# Reworking a minibinder against a pyridoxamine 5'-phosphate oxidase domain protein

The starting design was a helical, 69-residue minibinder modelled against a pyridoxamine 5'-phosphate oxidase N-terminal domain-containing protein from Actinomycetes.

Target sequence: MATWQRFEDEAGGLATEVRRIFLASRGHVLATLRRDGSPRVSGVEVAFQGADLTFGSMLGARKAQDLARDGRFALHSTPAEGGDAKISGVAVELLAEGDSHLFRFDLAEVVHTALGEDGKHLLIRLWRPGLAVEEFRRY

Starting design: MTLEELKKAYAEKLVKRGVGNMSAENHKKMYKILKEFVEENGLDLSEFLDEVENHFFKLQSYVEEIAKR

The predicted pose of the binder on its target:
């Protein structure tokens, strides 16, 4: 698992583009696990806070209850100019002030998908902590 | 009122009280306002909280639309 900062340190240009995609819209889709292991999808707004990618919720939100029990998540950006991004890993609760939850995303995998420069193929970039960015093109 | 009308009314109260988006720093205030709103309208807190959190993008859309007025 890695912080957002480690992703920036290791993946350079990929991290810059994924940040831009998550900043292009306030809302994104978060997948969490219900008590029975079935998936839940929720909307979240994400923020960059220092070294971390974070989100908050109100007390009692089901996504927060899910993550307190099992921190595994998947996050899909709202599609934007330049494509979309998917992140998976473990969300960790941070100390929040007052009656709210704050979570940090610890990253296991980041995938960016975009159209290639010719507008006719897919460019897919994958990062995992400690590994070089992998690039695939689908014609 | 329908659930959509109630969600829009909650969004109006949020914006009137200075909440223009759903970022992490606003969630304490959103929750305070939620408790006030459910009391004022005779709603169940856990049920209405579920409604706005499970339909997050709809609430976000109302808040953004109202904040642009």
């Amino acid at each position: 698992m890695a912080t957002w900062q480690r992703f920036e340190d290791e993946a350079g240009g990929l991290a810059t583009e994924v940040r831009r995609i998550f900043l292009a819209s306030r809302g994104h889709v978060l997948a969490t696990l219900r008590r029975d292991g079935s998936p839940r999808v929720s909307g979240v707004e994400v923020a960059f806070q220092g070294a971390d990618l974070t989100f908050g919720s109100m007390l009692g939100a089901r996504k927060a209850q899910d993550l307190a029990r099992d921190g595994r998540f998947a996050l899909h950006s709202t599609p934007a100019e330049g494509g979309d991004a998917k992140i998976s890993g473990v969300a960790v609760e941070l100390l929040a002030e007052g009656d709210s939850h704050l979570f940090r995303f610890d990253l296991a995998e980041v995938v960016h998908t975009a159209l290639g420069e010719d507008g006719k193929h897919l460019l897919i970039r994958l990062w995992r902590p400690g590994l070089a960015v992998e690039e695939f093109r689908r014609y | 009122m329908t659930l959509e009308e109630l969600k829009k009314a909650y969004a109006e109260k949020l914006v009137k009280r200075g909440v223009g988006n759903m970022s992490a720093e606003n969630h304490k205030k959103m929750y305070k306002i939620l408790k006030e709103f459910v009391e004022e309208n005779g709603l169940d807190l856990s049920e209405f909280l579920d409604e706005v959190e499970n339909h997050f993008f709809k609430l976000q859309s109302y808040v953004e639309e109202i904040a642009k007025r």

The binder's second helix lay along target residues G56 to L59, its third reached target R62 and K63, and its fourth covered target G27 to V29 and G43 to E45. A binder loop ran past target R26 and E45. All structures and effects on binding were computed from predicted interfaces, and none was measured. Each design was built on and compared with the working design, the best one up to that point.

## 1. Q60Y

Binder Q60, on helix 4, hydrogen-bonded to target E45. What Q60Y did, in the prediction, was reduce binding. The tyrosine instead lay against target R26 and bonded to its backbone, probably a poor exchange for the link to E45.

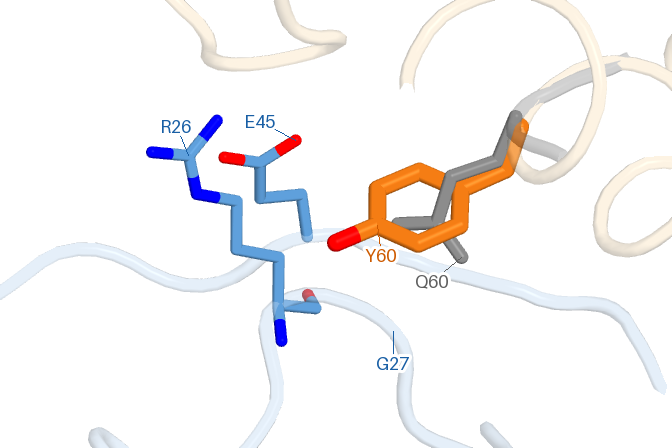
Q60Y beside target R26, G27 and E45, with the old side chain gray, the new one orange and target residues blue. Dashes in these pictures mark polar contacts in a single prediction; the discussion ignores those that don't recur across predictions.

## 2. E53V

On helix 3, binder E53 formed a salt bridge with target K63 and touched target M58 and A61. If E53V was applied, binding was expected to fall sharply. The binder could not be placed reliably. Valine is short and uncharged, so losing the salt bridge was a plausible cause.

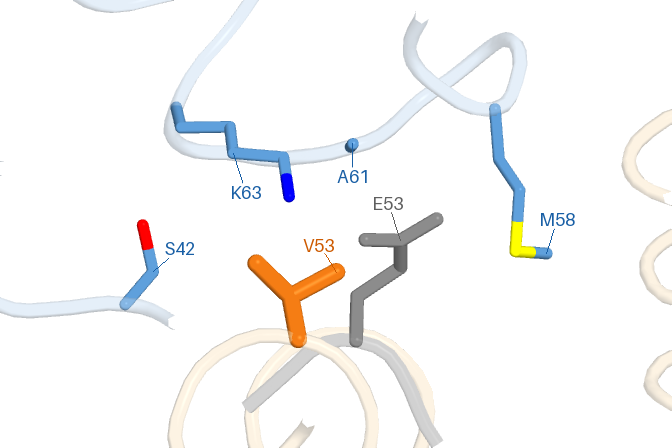
E53V with target S42, M58, A61 and K63.

## 3. Y10W

Binder Y10, on helix 1, only grazed target M58. Adding Y10W was predicted to make binding weaker. The tryptophan found no lasting partner on the target. Binder L49 and E64 gained contacts, but binder M22 let go of target E45 and binder L34 left target M58. The larger ring may have shifted how the binder's helices sat together.

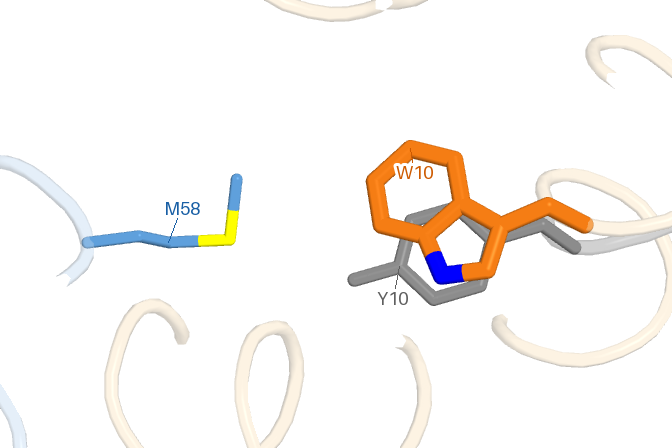
Y10W with target M58.

## 4. Y31F and E53L

Binder Y31, on helix 2, rested against target M58, L59 and D99, while binder E53 paired with target K63. The predicted affinity of the design carrying Y31F and E53L was far below that of the working design. No dependable arrangement of the complex emerged. Leucine, like valine, cannot form a salt bridge, which could have accounted for the drop, though neither substitution was tested alone.

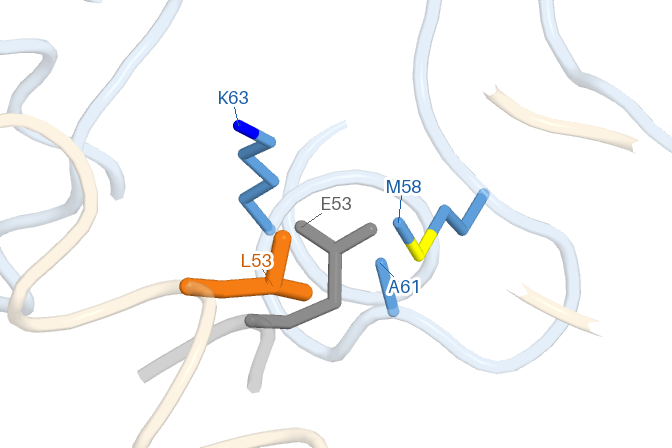
E53L with target M58, A61 and K63.

## 5. E53H

E53H put histidine in place of the glutamate facing target K63. The computed consequence was greatly weakened binding. The binder's position became uncertain. Histidine can form hydrogen bonds but has no negative charge, suggesting that polarity alone was not enough here.

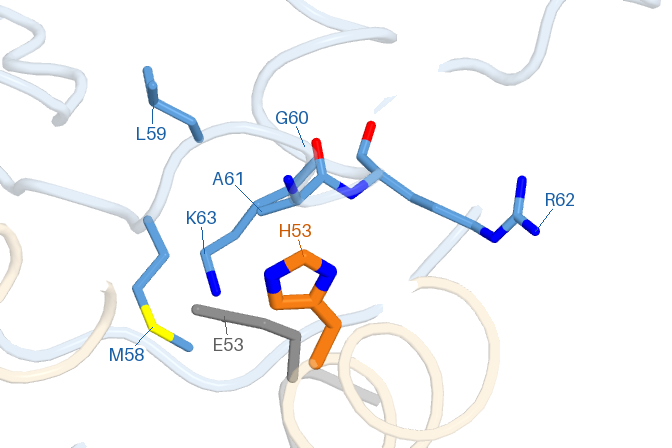
E53H laid onto the earlier design's pose, with target M58 through K63.

## 6. E53W

E53W brought a large aromatic ring to the site that touched target M58, A61 and K63. What it did, basically, was cut predicted binding severely. The model gave no trustworthy placement. Extra hydrophobic surface apparently could not replace the charge pair.

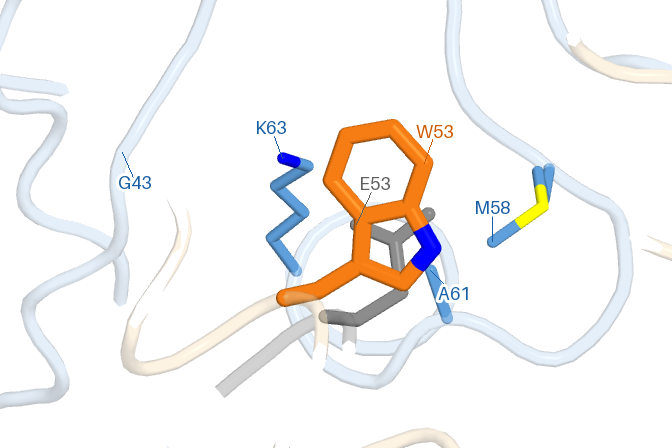
E53W with target G43, M58, A61 and K63.

## 7. Q60E

Q60E turned the amide that bonded to target E45 into an acid of nearly the same shape. With this substitution applied, binding was predicted to go down steeply. The new contacts could not be read with confidence. A charged glutamate cannot donate glutamine's hydrogen bond, and it probably repelled E45 as well.

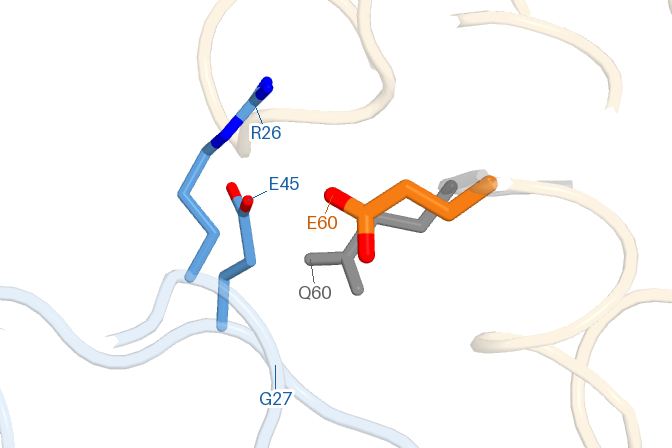
Q60E with target R26, G27 and E45.

## 8. L34Y

Binder L34, on helix 2, sat against target M58. Adding L34Y was expected to loosen binding. The tyrosine only brushed M58, and binder E53 lost touch with that residue, although binder L49 reached target G60. A compact aliphatic side chain seemed to fit the methionine better than a long, rigid aromatic one.

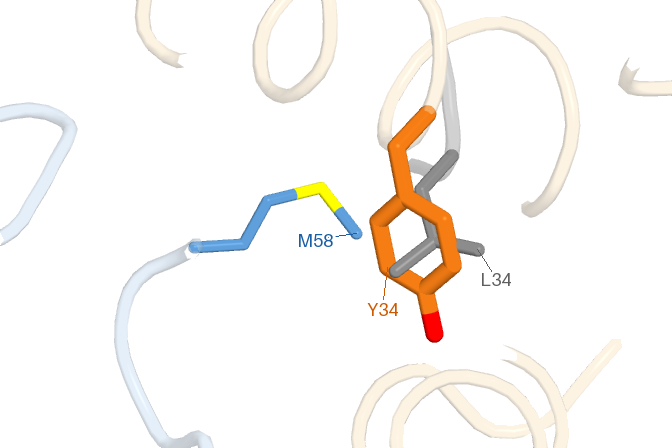
L34Y with target M58.

## 9. H27V

Binder H27, on helix 2, hydrogen-bonded to the backbone of target G56 and M58 and leaned on target G56 and S57. The H27V design's modelled affinity was higher than the working design's, and the substitution was carried forward.

Valine gave up the hydrogen bonds and nestled against target G56, S57 and M58. Binder L49 gained contact with target A61, and binder Q60 with target R26, while binder M30 and E53 drew away from M58. A polar group must shed water to bond within an interface, so histidine's bonds may have been worth less than a small, snug nonpolar side chain.

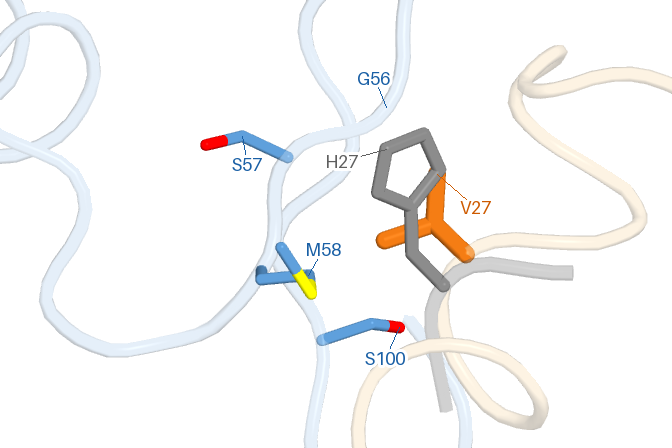
H27V with target G56, S57, M58 and S100.

## 10. N54D and Q60L

Binder N54, on helix 3, had no consistent target partner, while binder Q60 now touched target R26 as well as bonding to target E45. The predicted consequence of N54D with Q60L was weakened binding. D54 remained unengaged, and L60 kept only the R26 contact. Among other shifts, binder K28 formed a salt bridge with target E97, and binder F56 left E45. The missing hydrogen bond fitted the earlier results at position 60, but N54D may have contributed.

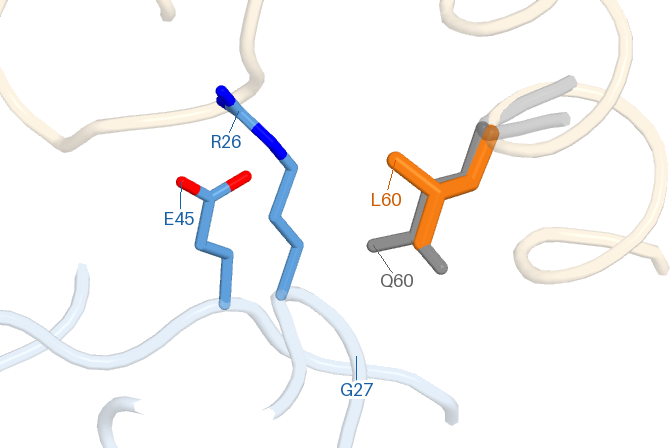
Q60L with target R26, G27 and E45.

## 11. F56H

Binder F56, on helix 4, covered target G43, V44 and E45. What F56H did was lower the computed binding. Histidine stayed against G43 and V44 and added a hydrogen bond to the G43 backbone, but it lost E45, and binder K28, L49 and Q60 also shed contacts. This stretch of the target appeared to prefer a broad nonpolar ring to an extra polar bond.

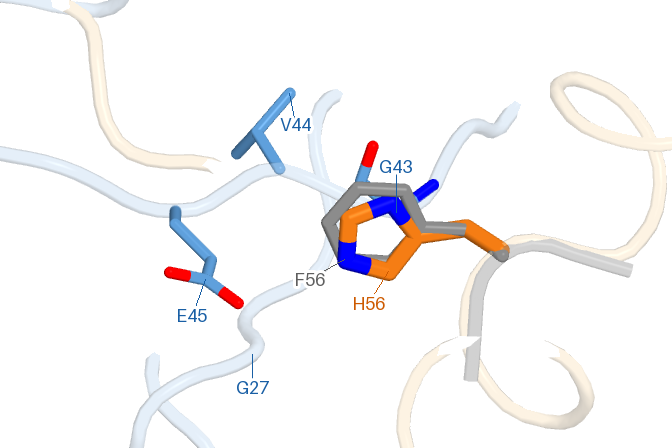
F56H with target G27, G43, V44 and E45.

## 12. K35G and F57K

Binder K35, on helix 2, formed a salt bridge with target D99, and binder F57, on helix 4, lay across target G27, H28, V29 and G43. If K35G and F57K were applied together, binding was expected to plunge. The complex had no well-defined geometry. Glycine removed a charge and may have loosened the helix, while lysine put a charge where an aromatic ring had fitted. Either could have been responsible.

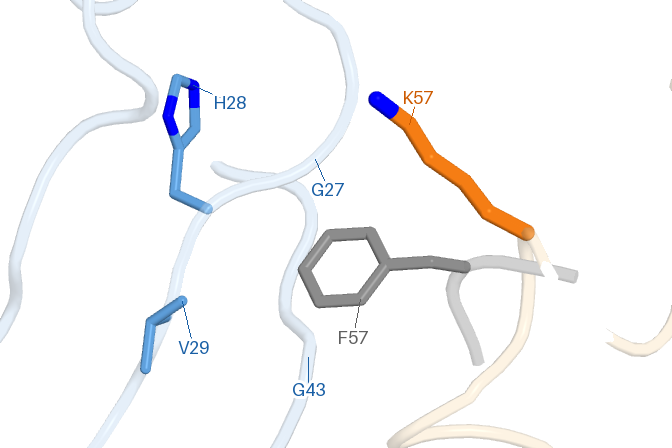
F57K with target G27, H28, V29 and G43.

## 13. E53K

Binder E53 still touched target A61 and paired with target K63, and E53K reversed its charge. Adding it was predicted to make binding much weaker. No reliable binding mode was found. Lysine would have faced the positive target residues R62 and K63, likely turning attraction into repulsion.

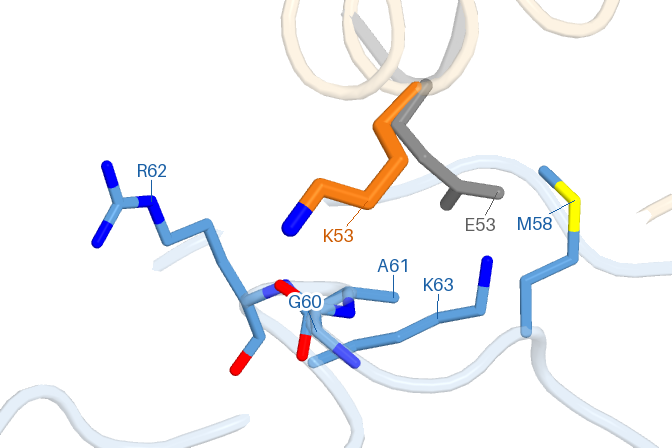
E53K laid onto the earlier design's pose, with target M58, G60, A61, R62 and K63.

## 14. M22E and L34F

In the binder's loop, M22 lay against target E45 and made a backbone hydrogen bond to it, while binder L34 contacted target M58. With M22E and L34F, computed affinity came out far lower than the working design's.

E22 kept the backbone bond but no longer nestled against E45, and F34 still met M58. Binder M30 and D50 gained contacts as K28 and L49 lost some. An acid beside E45 may have been unfavorable, and the ring at position 34 may have fitted poorly, as tyrosine seemed to. Their shares could not be separated.

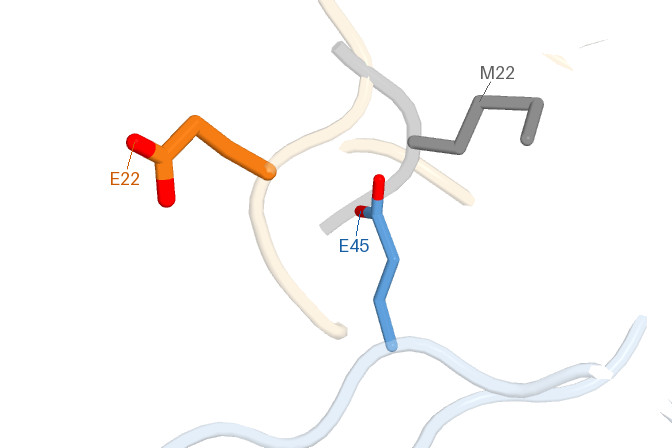
M22E with target E45, the old binder laid onto the new pose.

## 15. K28M and E53K

Binder K28, on helix 2, touched target loop residues E97 and G98, and binder E53 bridged to target K63. The modelled consequence of K28M with E53K was severely weakened binding. The binder's placement was unresolved. Since E53K alone had produced a large predicted loss, this design said little about K28M.

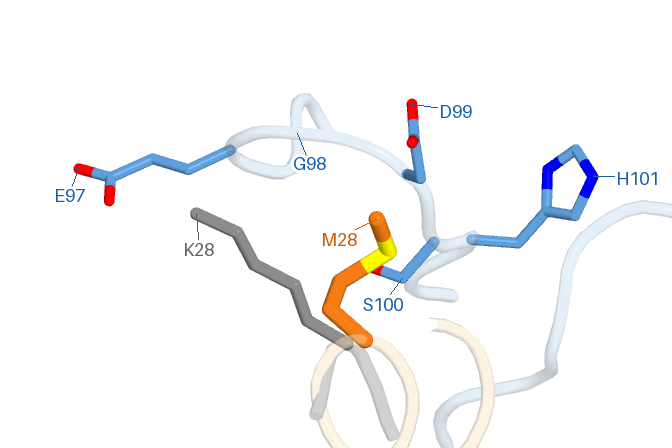
K28M laid onto the earlier design's pose, with target E97 through H101.

## 16. Y10N and S23R

Binder Y10 skimmed target M58, and binder loop residue S23 made a backbone hydrogen bond to target E45. What Y10N and S23R did together was reduce predicted binding drastically. The structure was too uncertain for contacts to explain why. Losing the ring might have destabilized the binder's fold, or arginine might have disturbed the loop.

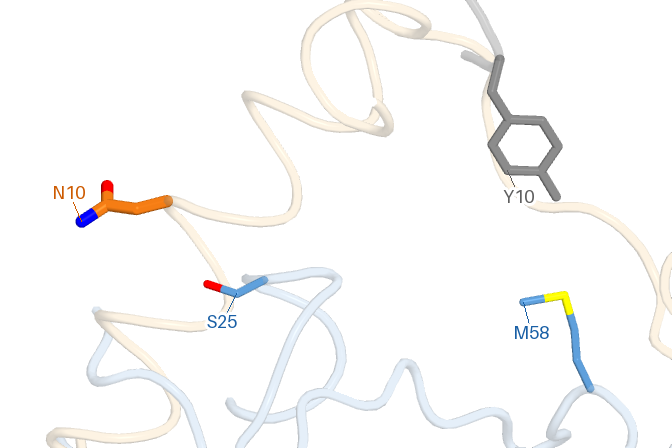
Y10N laid onto the earlier design's pose, with target S25 and M58.

## 17. A24P and K58A

Binder A24, at the start of helix 2, touched target F55, while binder K58, on helix 4, made no sustained target contact. If A24P and K58A were applied, binding was predicted to go up, and both were kept.

P24 reached target A47, F55, G56 and L102, while A58 stayed off the interface. Binder G20 gained a backbone hydrogen bond to target R26, and binder M30 and E53 returned to target M58, although binder K28 left target G98 and binder Q60 left R26. Proline often suits a helix's first turn, and here it probably also filled a nonpolar patch. The contacts pointed toward A24P, but no design separated it from K58A.

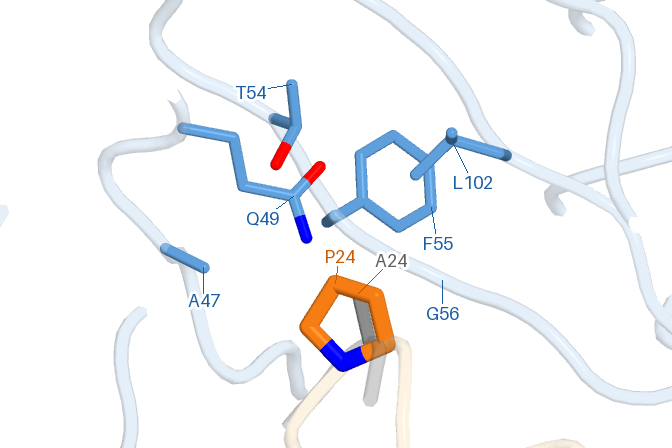
A24P with target A47, Q49, T54, F55, G56 and L102.

## The resulting design

The best design overall carried H27V, A24P and K58A. It was predicted to bind far better than the starting design, and its interface was modelled with confidence.

Final sequence: MTLEELKKAYAEKLVKRGVGNMSPENVKKMYKILKEFVEENGLDLSEFLDEVENHFFALQSYVEEIAKR

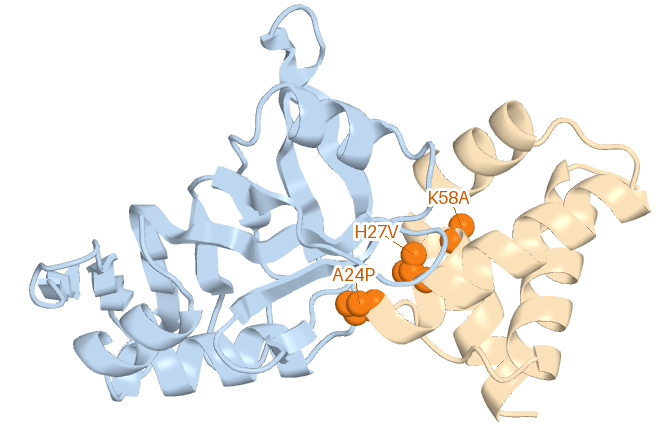
The whole final complex, with the target pale blue, the binder pale orange and the side chains changed by A24P, H27V and K58A as orange spheres.

## What this target wants from a binder

The predictions most consistently favored glutamate at binder position 53, opposite target K63, since every design that replaced it fared far worse. They also favored glutamine at binder position 60 as a hydrogen-bond donor to target E45. Salt bridges from binder D50 to target R62 and from binder K35 to target D99 were present too, though neither was tested in isolation.

For nonpolar contacts, the predictions favored compact side chains early in helix 2: valine at 27 against target G56 to M58, and proline at 24, introduced with K58A, against the patch around target F55. Binder M30, Y31, L34 and L49 surrounded target M58, with leucine preferred at 34. Phenylalanines at binder positions 56 and 57 covered the target strands around G43 and V29, with the more direct evidence for F56.

The predictions argued against neutral or positive residues facing target K63, acids close to target E45, and bulkier rings at binder positions 10 and 34. Extra hydrogen bonds to the target's backbone were no guarantee of improvement: at both binder positions 27 and 56, a nonpolar side chain was favored over a histidine that made them.